The target is a lipocalin family protein from Lacibacter.

Target sequence: MKKLLFCLFLLTAVFSCRKPQDTPALQNILTQGTWRISLLRNNGNNITYLYTGWQFTFNADKTMQVTDGVTTYNGTWTENPQGDTFELDISSTELELEYISKLWHNELLNPKQVLFHNDRNNPTQELQFTKL

Starting minibinder: SEFERKLRAALEQAIAETKDPSRKATLERAKEIGMEGVKEAAESGDPTLKRNLEILLTQLLVFVEAYLETGDLLPVIAIGSAANKILALIEAAQ

The two are predicted to dock like this:
Amino acid sequence: MKKLLFCLFLLTAVFSCRKPQDTPALQNILTQGTWRISLLRNNGNNITYLYTGWQFTFNADKTMQVTDGVTTYNGTWTENPQGDTFELDISSTELELEYISKLWHNELLNPKQVLFHNDRNNPTQELQFTKL
Amino acid sequence: SEFERKLRAALEQAIAETKDPSRKATLERAKEIGMEGVKEAAESGDPTLKRNLEILLTQLLVFVEAYLETGDLLPVIAIGSAANKILALIEAAQ
């Protein structure tokens, strides 16, 4: 009886001491500074040139601002609790914004560079942001 | 200016290499608007307008260069869109 309760307590302590590896890294990375698209590849085609001069700001309240230097568009960004998906929802008919306003999978996260794919196992699209 | 010469040359080359009448018309319109945008950026006393025109003109050049490299429709659509934005800025300043 006492050995079983002690084992249960140790298991609870182990779970309490675990650091959640699902703590969202994007919240700590993307909310710092402004960002540019440094790569967008679509079905083997590099279409990064569409985003020349575009700047992205991601706010802690999950709002975002995107500008082409002239017009500012508003949207939202979402990361799942596991920290492995990233979704942009930007309300605009601009071609550049329609390409990226969707769900992405996190592939590489660094303080100055973040890379996403459209599909984890068979990606046909790659999206990379680089910090300005 | 070197930028103005580069933009003009790129658009003239793109027009000359394009046979499709609809694409050619888009490129010719973009050349006219782009050259007017360069003039307005150079002459404007409004630093915001100057900056915004310079951004859009740089994008226009990048899109023309992408068209020259690929021959794809997508850069032509982007050229037309950039031209529309440049024109809107010029007209709003009047």

Nothing here comes from a laboratory measurement: the structures and the effects on binding are all computed predictions.

We begin by changing L to Y at position 74, in the binder's fourth helix. By the model, this variant is far less likely to bind than the starting design, which is our reference. The leucine rests against the target's I47. Tyrosine keeps that contact and also reaches the target's L50 and Y99, while binder I77 meets target L95 and binder K85 gains a salt bridge to target E96. But over on the third helix, binder Q59 loses its hydrogen bond to the backbone of target T52, and binder V62 comes away from that same threonine. Perhaps the larger ring shifts the binder, gaining contact on one helix at the expense of the other. We keep the leucine.

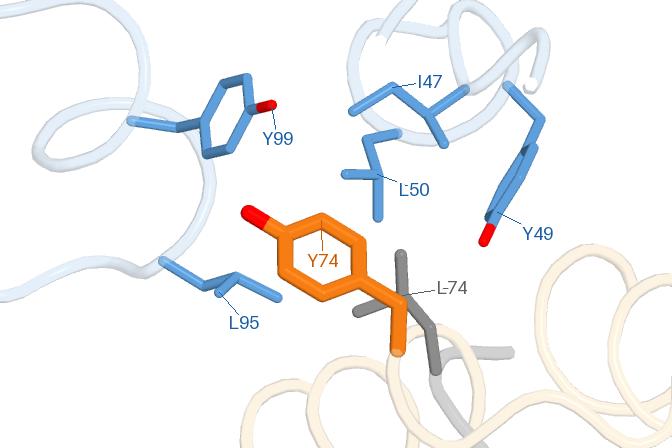
L to Y at binder position 74, near target I47, L50 and Y99, with the old side chain in gray, the new one in orange and target residues in blue. Throughout, dashed lines are the polar contacts of just the one model drawn; only those that persist from model to model count as bonds in the text.

Next we change Q to E at position 59, in the third helix. The predicted effect is strongly negative. The glutamine lies against target T52 and hydrogen bonds to its backbone, whereas with glutamate the model cannot settle on a placement for the binder. The two side chains are nearly the same shape, so chemistry is the likely cause. Glutamate gives up the amide's hydrogen bond donor and brings a negative charge close to the target's D68. The reference stays as it is.

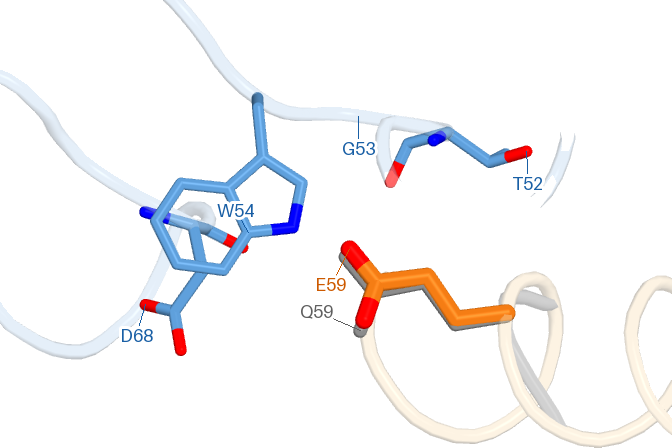
Q to E at binder position 59, overlaid on the earlier design's pose, with target T52, W54 and D68.

One residue earlier in that helix, we try T to D at position 58. This variant is more likely to bind, by the model. Neither threonine nor aspartate makes a lasting contact with the target, so direct contacts do not explain the gain. Any benefit may come through the binder's own structure or the way it sits. D58 is carried forward, and in this new reference binder Q59 only grazes the target's T52, W54 and D68.

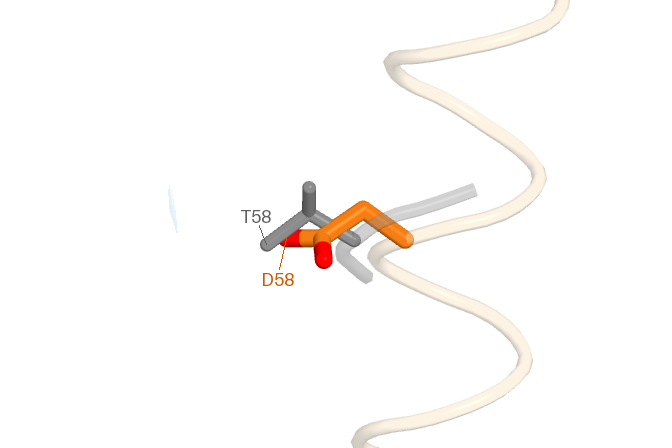
T to D at binder position 58, with no target residue near enough to show.

Now we make three changes together in the third helix: R to M at position 51, I to V at position 55 and Q to L at position 59. The model finds the result much less likely to bind. In the reference, binder R51 hydrogen bonds to the backbone of target G69, and binder I55 lies across target G69 and V70. The variant has no reliable bound arrangement to compare. Methionine cannot donate that hydrogen bond, valine has less reach, and leucine puts a nonpolar group near the target's D68. Any of these could contribute, and none is kept.

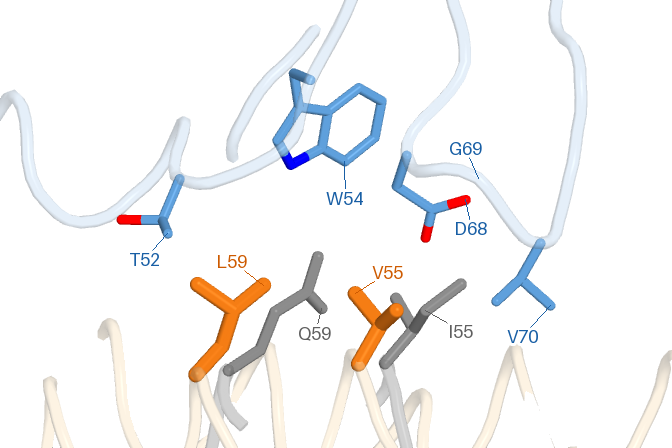
I to V at binder position 55 and Q to L at position 59, overlaid on the earlier design's pose, with target T52, D68, G69 and V70.

Another variant combines I to T at position 55, Q to M at position 59 and L to G at position 74. Its predicted effect is large and negative. Before the changes, binder I55 covers target G69 and V70, Q59 touches the target lightly, and L74 sits against target I47 and L95. Afterward, the binder's position is uncertain. Threonine is smaller and more polar than isoleucine, and glycine removes a side chain altogether while tending to loosen a helix. Lost nonpolar contact on both helices is a plausible explanation, though we cannot separate it from the effect of the methionine. The reference holds.

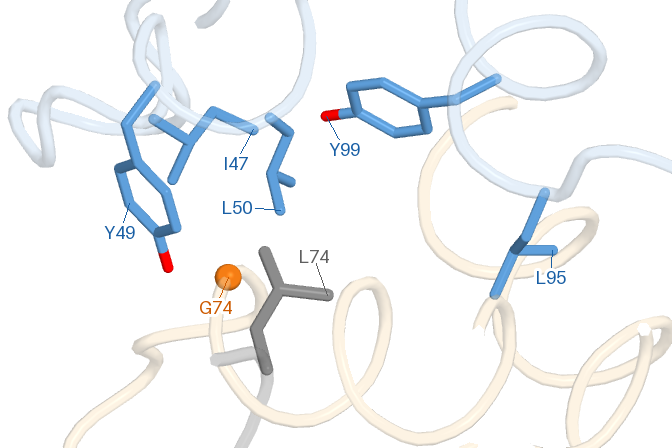
L to G at binder position 74, with target I47, L50 and L95 among the residues shown.

We then take V to I at position 62, L to M at position 74 and K to L at position 85. Binding becomes far less likely, by the model. In the reference, binder V62 touches target T52, L74 touches target I47 and L95, and K85 forms a salt bridge with target E94. The model offers no dependable complex for the variant. The first two changes preserve nonpolar character but alter shape, while the third removes the charge that the salt bridge needs. That loss is a reasonable suspect, but it is not tested alone. All three are set aside.

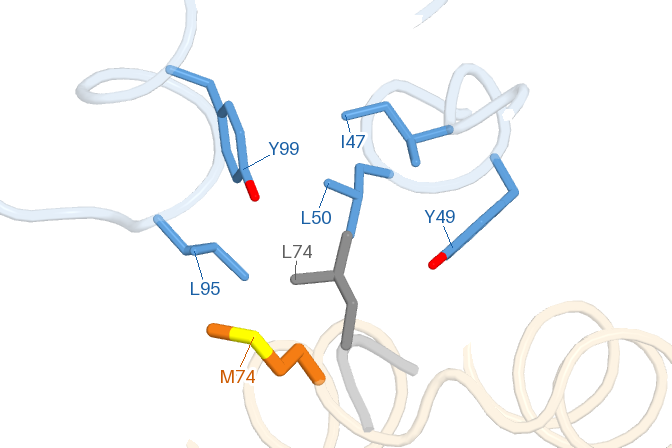
L to M at binder position 74, overlaid on the earlier design's pose, with target I47, L50 and L95.

Back at position 59, we change Q to R. The predicted effect is positive. Where glutamine only brushes the surface, arginine lies against the target's W54 and forms salt bridges with its D68 and E96. A long, positively charged side chain appears well suited to this acidic patch. That reading also fits the poor result with glutamate, and it is consistent with the variants that included leucine or methionine here. The design with R59 becomes the reference.

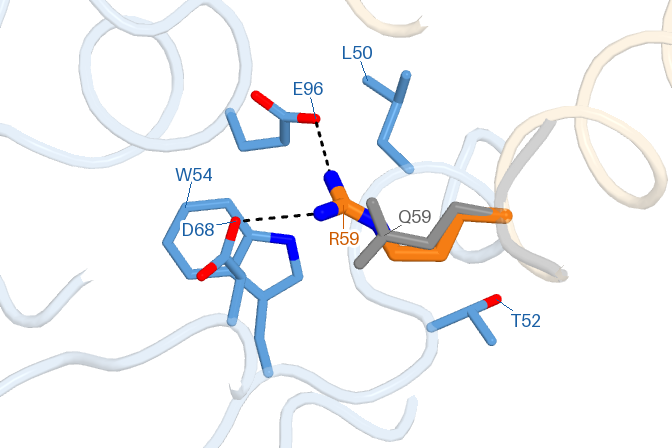
Q to R at binder position 59, with target W54, D68 and E96.

In the second helix, we reverse a charge with E to K at position 28. The predicted effect is neutral. Neither side chain engages the target in a sustained way, which probably explains why the charge matters so little here. We stay with glutamate.

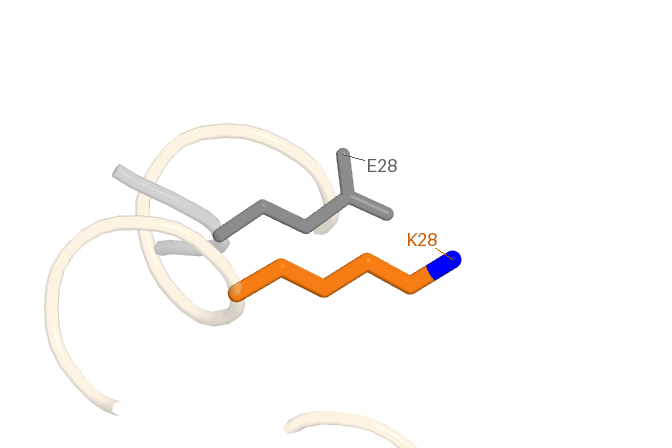
E to K at binder position 28, with no target residue close enough to draw.

Also in the second helix, we try A to E at position 42. By the model, this variant is about as likely to bind as the reference. The alanine has no steady partner on the target, and the longer, charged glutamate finds none either. The position seems to tolerate the change without benefiting, so alanine remains.

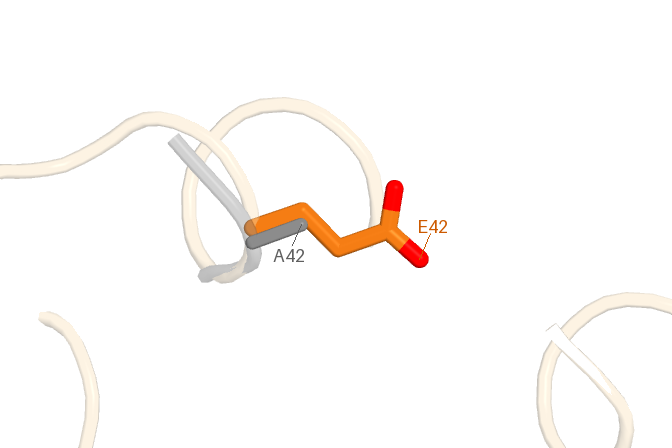
A to E at binder position 42, with no target residue in range.

Returning to the third helix, we change R to Q at position 51. The predicted likelihood of binding is essentially unchanged. Arginine donates a hydrogen bond to the backbone of target G69, and the shorter glutamine makes no persistent contact at all. So a visible hydrogen bond can be dispensable, perhaps because water can satisfy the same groups. The reference keeps R51.

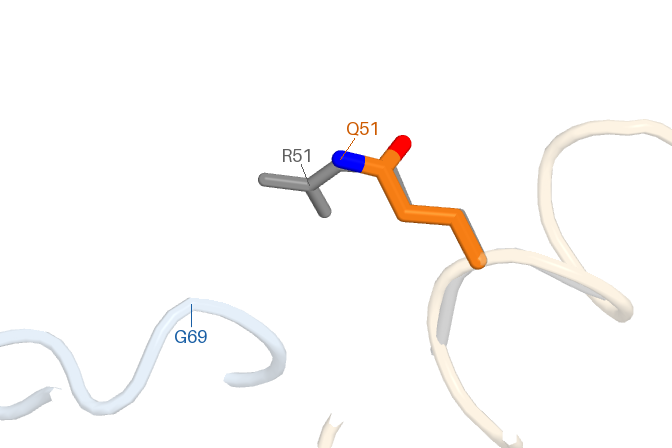
R to Q at binder position 51, beside target G69.

Now consider F to Y at position 63, A to M at position 66 and L to I at position 74. Together they have a strongly negative predicted effect. Tyrosine retains the phenylalanine's contacts with target Y49 and L50, and adds hydrogen bonds to the backbone of that L50 and to target E96. Methionine, like the alanine before it, touches target Y49. At position 74, however, the reference leucine reaches target I47, L50, L95 and Y99, and isoleucine retains only I47.

The new hydrogen bonds may be poor compensation for that lost nonpolar contact. Burying a hydroxyl or fitting in the methionine could also carry a cost, so we cannot single out one change. The reference is unchanged.

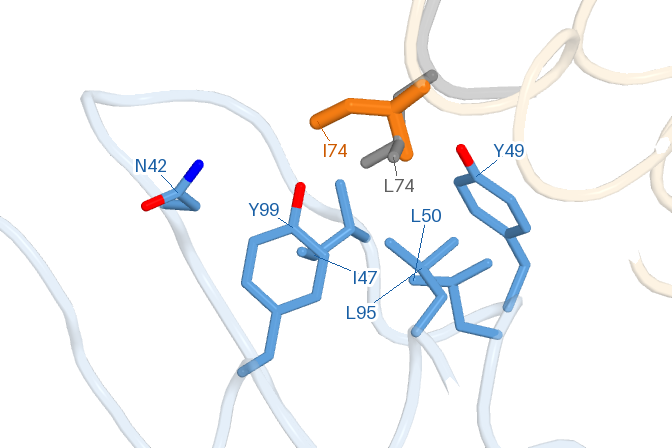
L to I at binder position 74, with target I47, L50, L95 and Y99.

We turn to V to M at position 62, in the third helix. The model rates this variant less likely to bind. Valine makes only glancing contact with target Y49 and T52. Methionine sits more firmly against T52, but binder P75, on the fourth helix, loses its contact with target Y49. The longer side chain may be nudging the two proteins apart nearby, and we keep the valine.

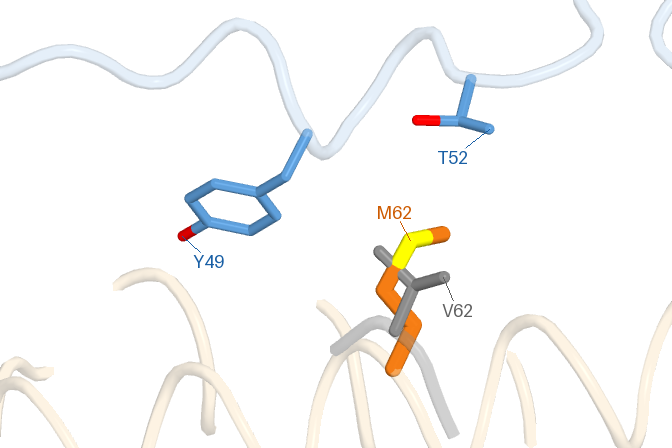
V to M at binder position 62, with target Y49 and T52.

Next comes I to Q at position 55, on its own. Here the predicted effect is sharply negative. Isoleucine covers target G69 and V70, while glutamine touches only G69, and farther away binder L74 loses contact with target Y99. A valine on the target offers a polar amide nothing to hydrogen bond with, so this spot seems to favor a substantial nonpolar side chain. The earlier variants containing valine or threonine here fit that view, although they cannot establish it. Isoleucine stays.

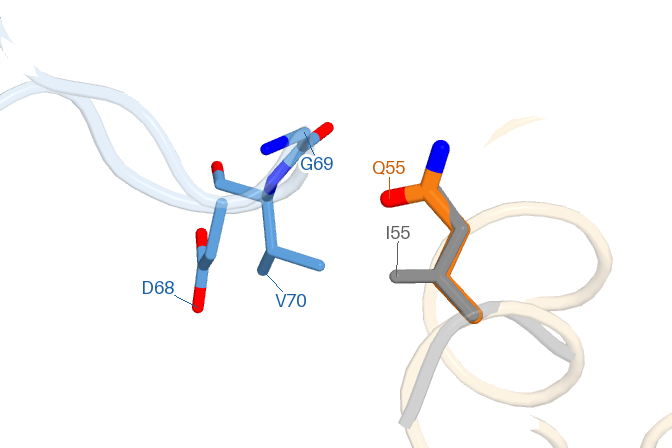
I to Q at binder position 55, with target D68, G69 and V70.

At position 63, in the same helix, we change F to L. Binding is less likely, by the model. The phenylalanine ring spans target Y49 and L50, but leucine reaches only Y49. Binder L74 again loses target Y99, and a new salt bridge between binder K85 and target D68 does not make up the difference. Being hydrophobic is apparently not enough here, and the breadth of the ring seems to matter. We retain F63.

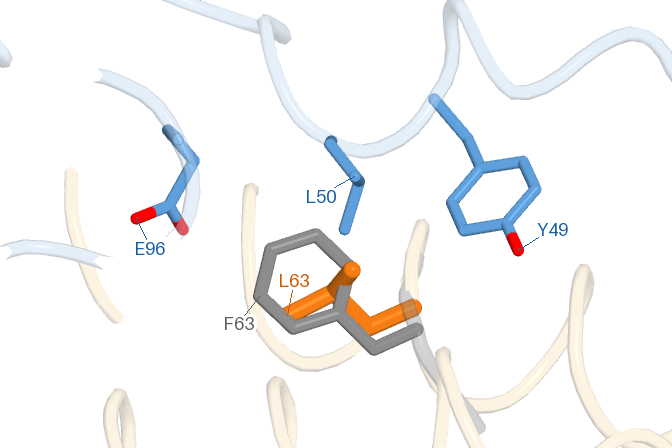
F to L at binder position 63, with target Y49, L50 and E96.

We now combine K to E at position 19, in a loop, with L to Y at position 56, in the third helix, and A to Q at position 82, in the fourth. This variant is more likely to bind, by the model. Position 19 has no regular contact with the target before or after. At position 56, leucine touches target V70, and tyrosine keeps that contact while also lying against target D68 and hydrogen bonding to it. Glutamine at 82 just reaches target E96, where alanine had no steady partner, and binder K85 gains a salt bridge to that glutamate.

The tyrosine is an appealing explanation, since its ring suits the valine and its hydroxyl suits the aspartate. Still, the gain belongs to the three changes as a group, and all enter the reference.

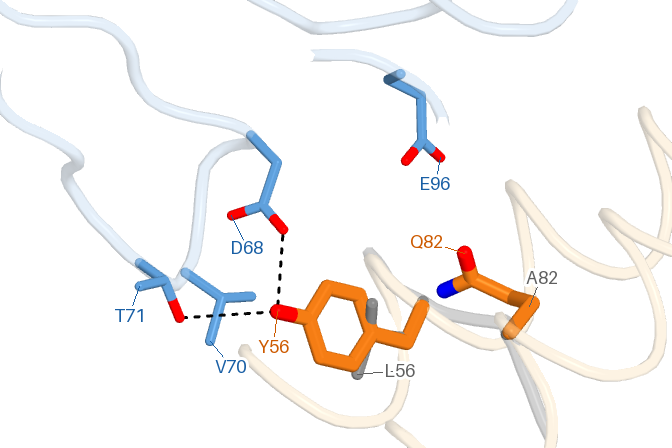
L to Y at binder position 56 and A to Q at position 82, with target D68, V70 and E96.

Then we try N to D at position 52 of the binder, in its third helix. The predicted effect is neither clearly positive nor clearly negative. Asparagine and aspartate both rest against target V70. They are similar in shape, and this contact seems indifferent to the added charge. The reference keeps asparagine.

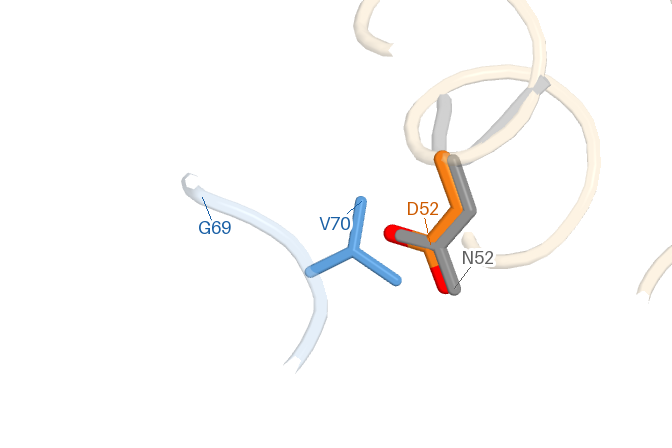
N to D at binder position 52, with target G69 and V70.

We also combine R to K at position 51, I to A at position 55 and F to L at position 63. The predicted effect is negative. Lysine makes only faint contact with target G69, where arginine had a hydrogen bond. Alanine scarcely reaches target V70, whereas isoleucine covered both G69 and V70. Leucine once more holds target Y49 and lets go of L50. Since that leucine is unfavorable alone, and glutamine at 51 was tolerated, reduced nonpolar contact is the likelier cause, though the alanine's share is unknown. None of these changes is adopted.

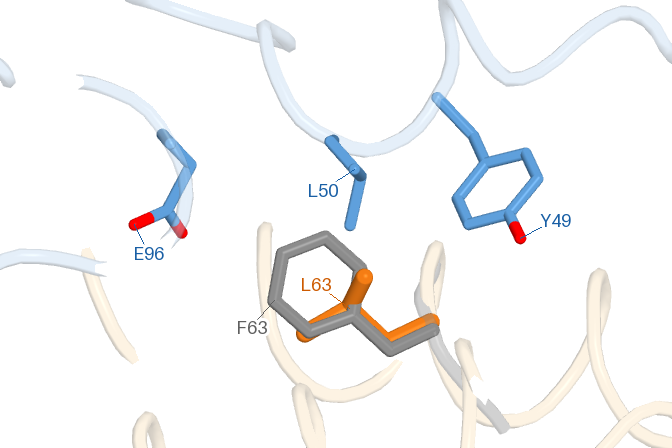
F to L at binder position 63, shown with target Y49, L50 and E96.

The best design overall therefore carries K to E at position 19, L to Y at 56, T to D at 58, Q to R at 59 and A to Q at 82. By the model, it is far more likely to bind than the starting design, and its interface is predicted with confidence.

Final sequence: SEFERKLRAALEQAIAETEDPSRKATLERAKEIGMEGVKEAAESGDPTLKRNLEIYLDRLLVFVEAYLETGDLLPVIAIGSQANKILALIEAAQ

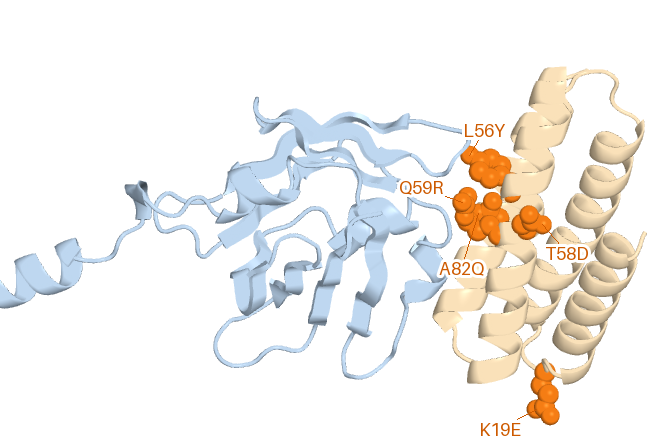
The whole final complex, with the target in pale blue, the binder in pale orange and the side chains that differ from the start as orange spheres.

So what does this target want from a binder? The predictions favor nonpolar side chains of the right shape on the third and fourth helices. Binder I55 covers target G69 and V70, and F63 spans target Y49 and L50. Binder A66 and P75 also meet that Y49, while L74 rests on target I47. Every variant that replaces L74 fares much worse, although only tyrosine is tried alone.

Around the target's acidic residues, the predictions favor positive charges and hydrogen bond donors. Arginine at binder position 59 has the clearest support, and in the final complex it pairs with target D68 and hydrogen bonds to the backbone of target T52 and D68. Binder Y56 bridges target D68 and V70, and binder K85 pairs with target E94 and E96, though neither is tested in isolation. Aspartate at binder position 58 is favored too, for reasons the contacts leave open, while positions 28, 42, 51 and 52 tolerate the single changes tried.

The predictions argue against a negative charge at binder position 59, a polar side chain at 55, a smaller one at 63, and extra bulk at 62 or 74. They also caution against adding a contact at the cost of those already holding the two helices against the target.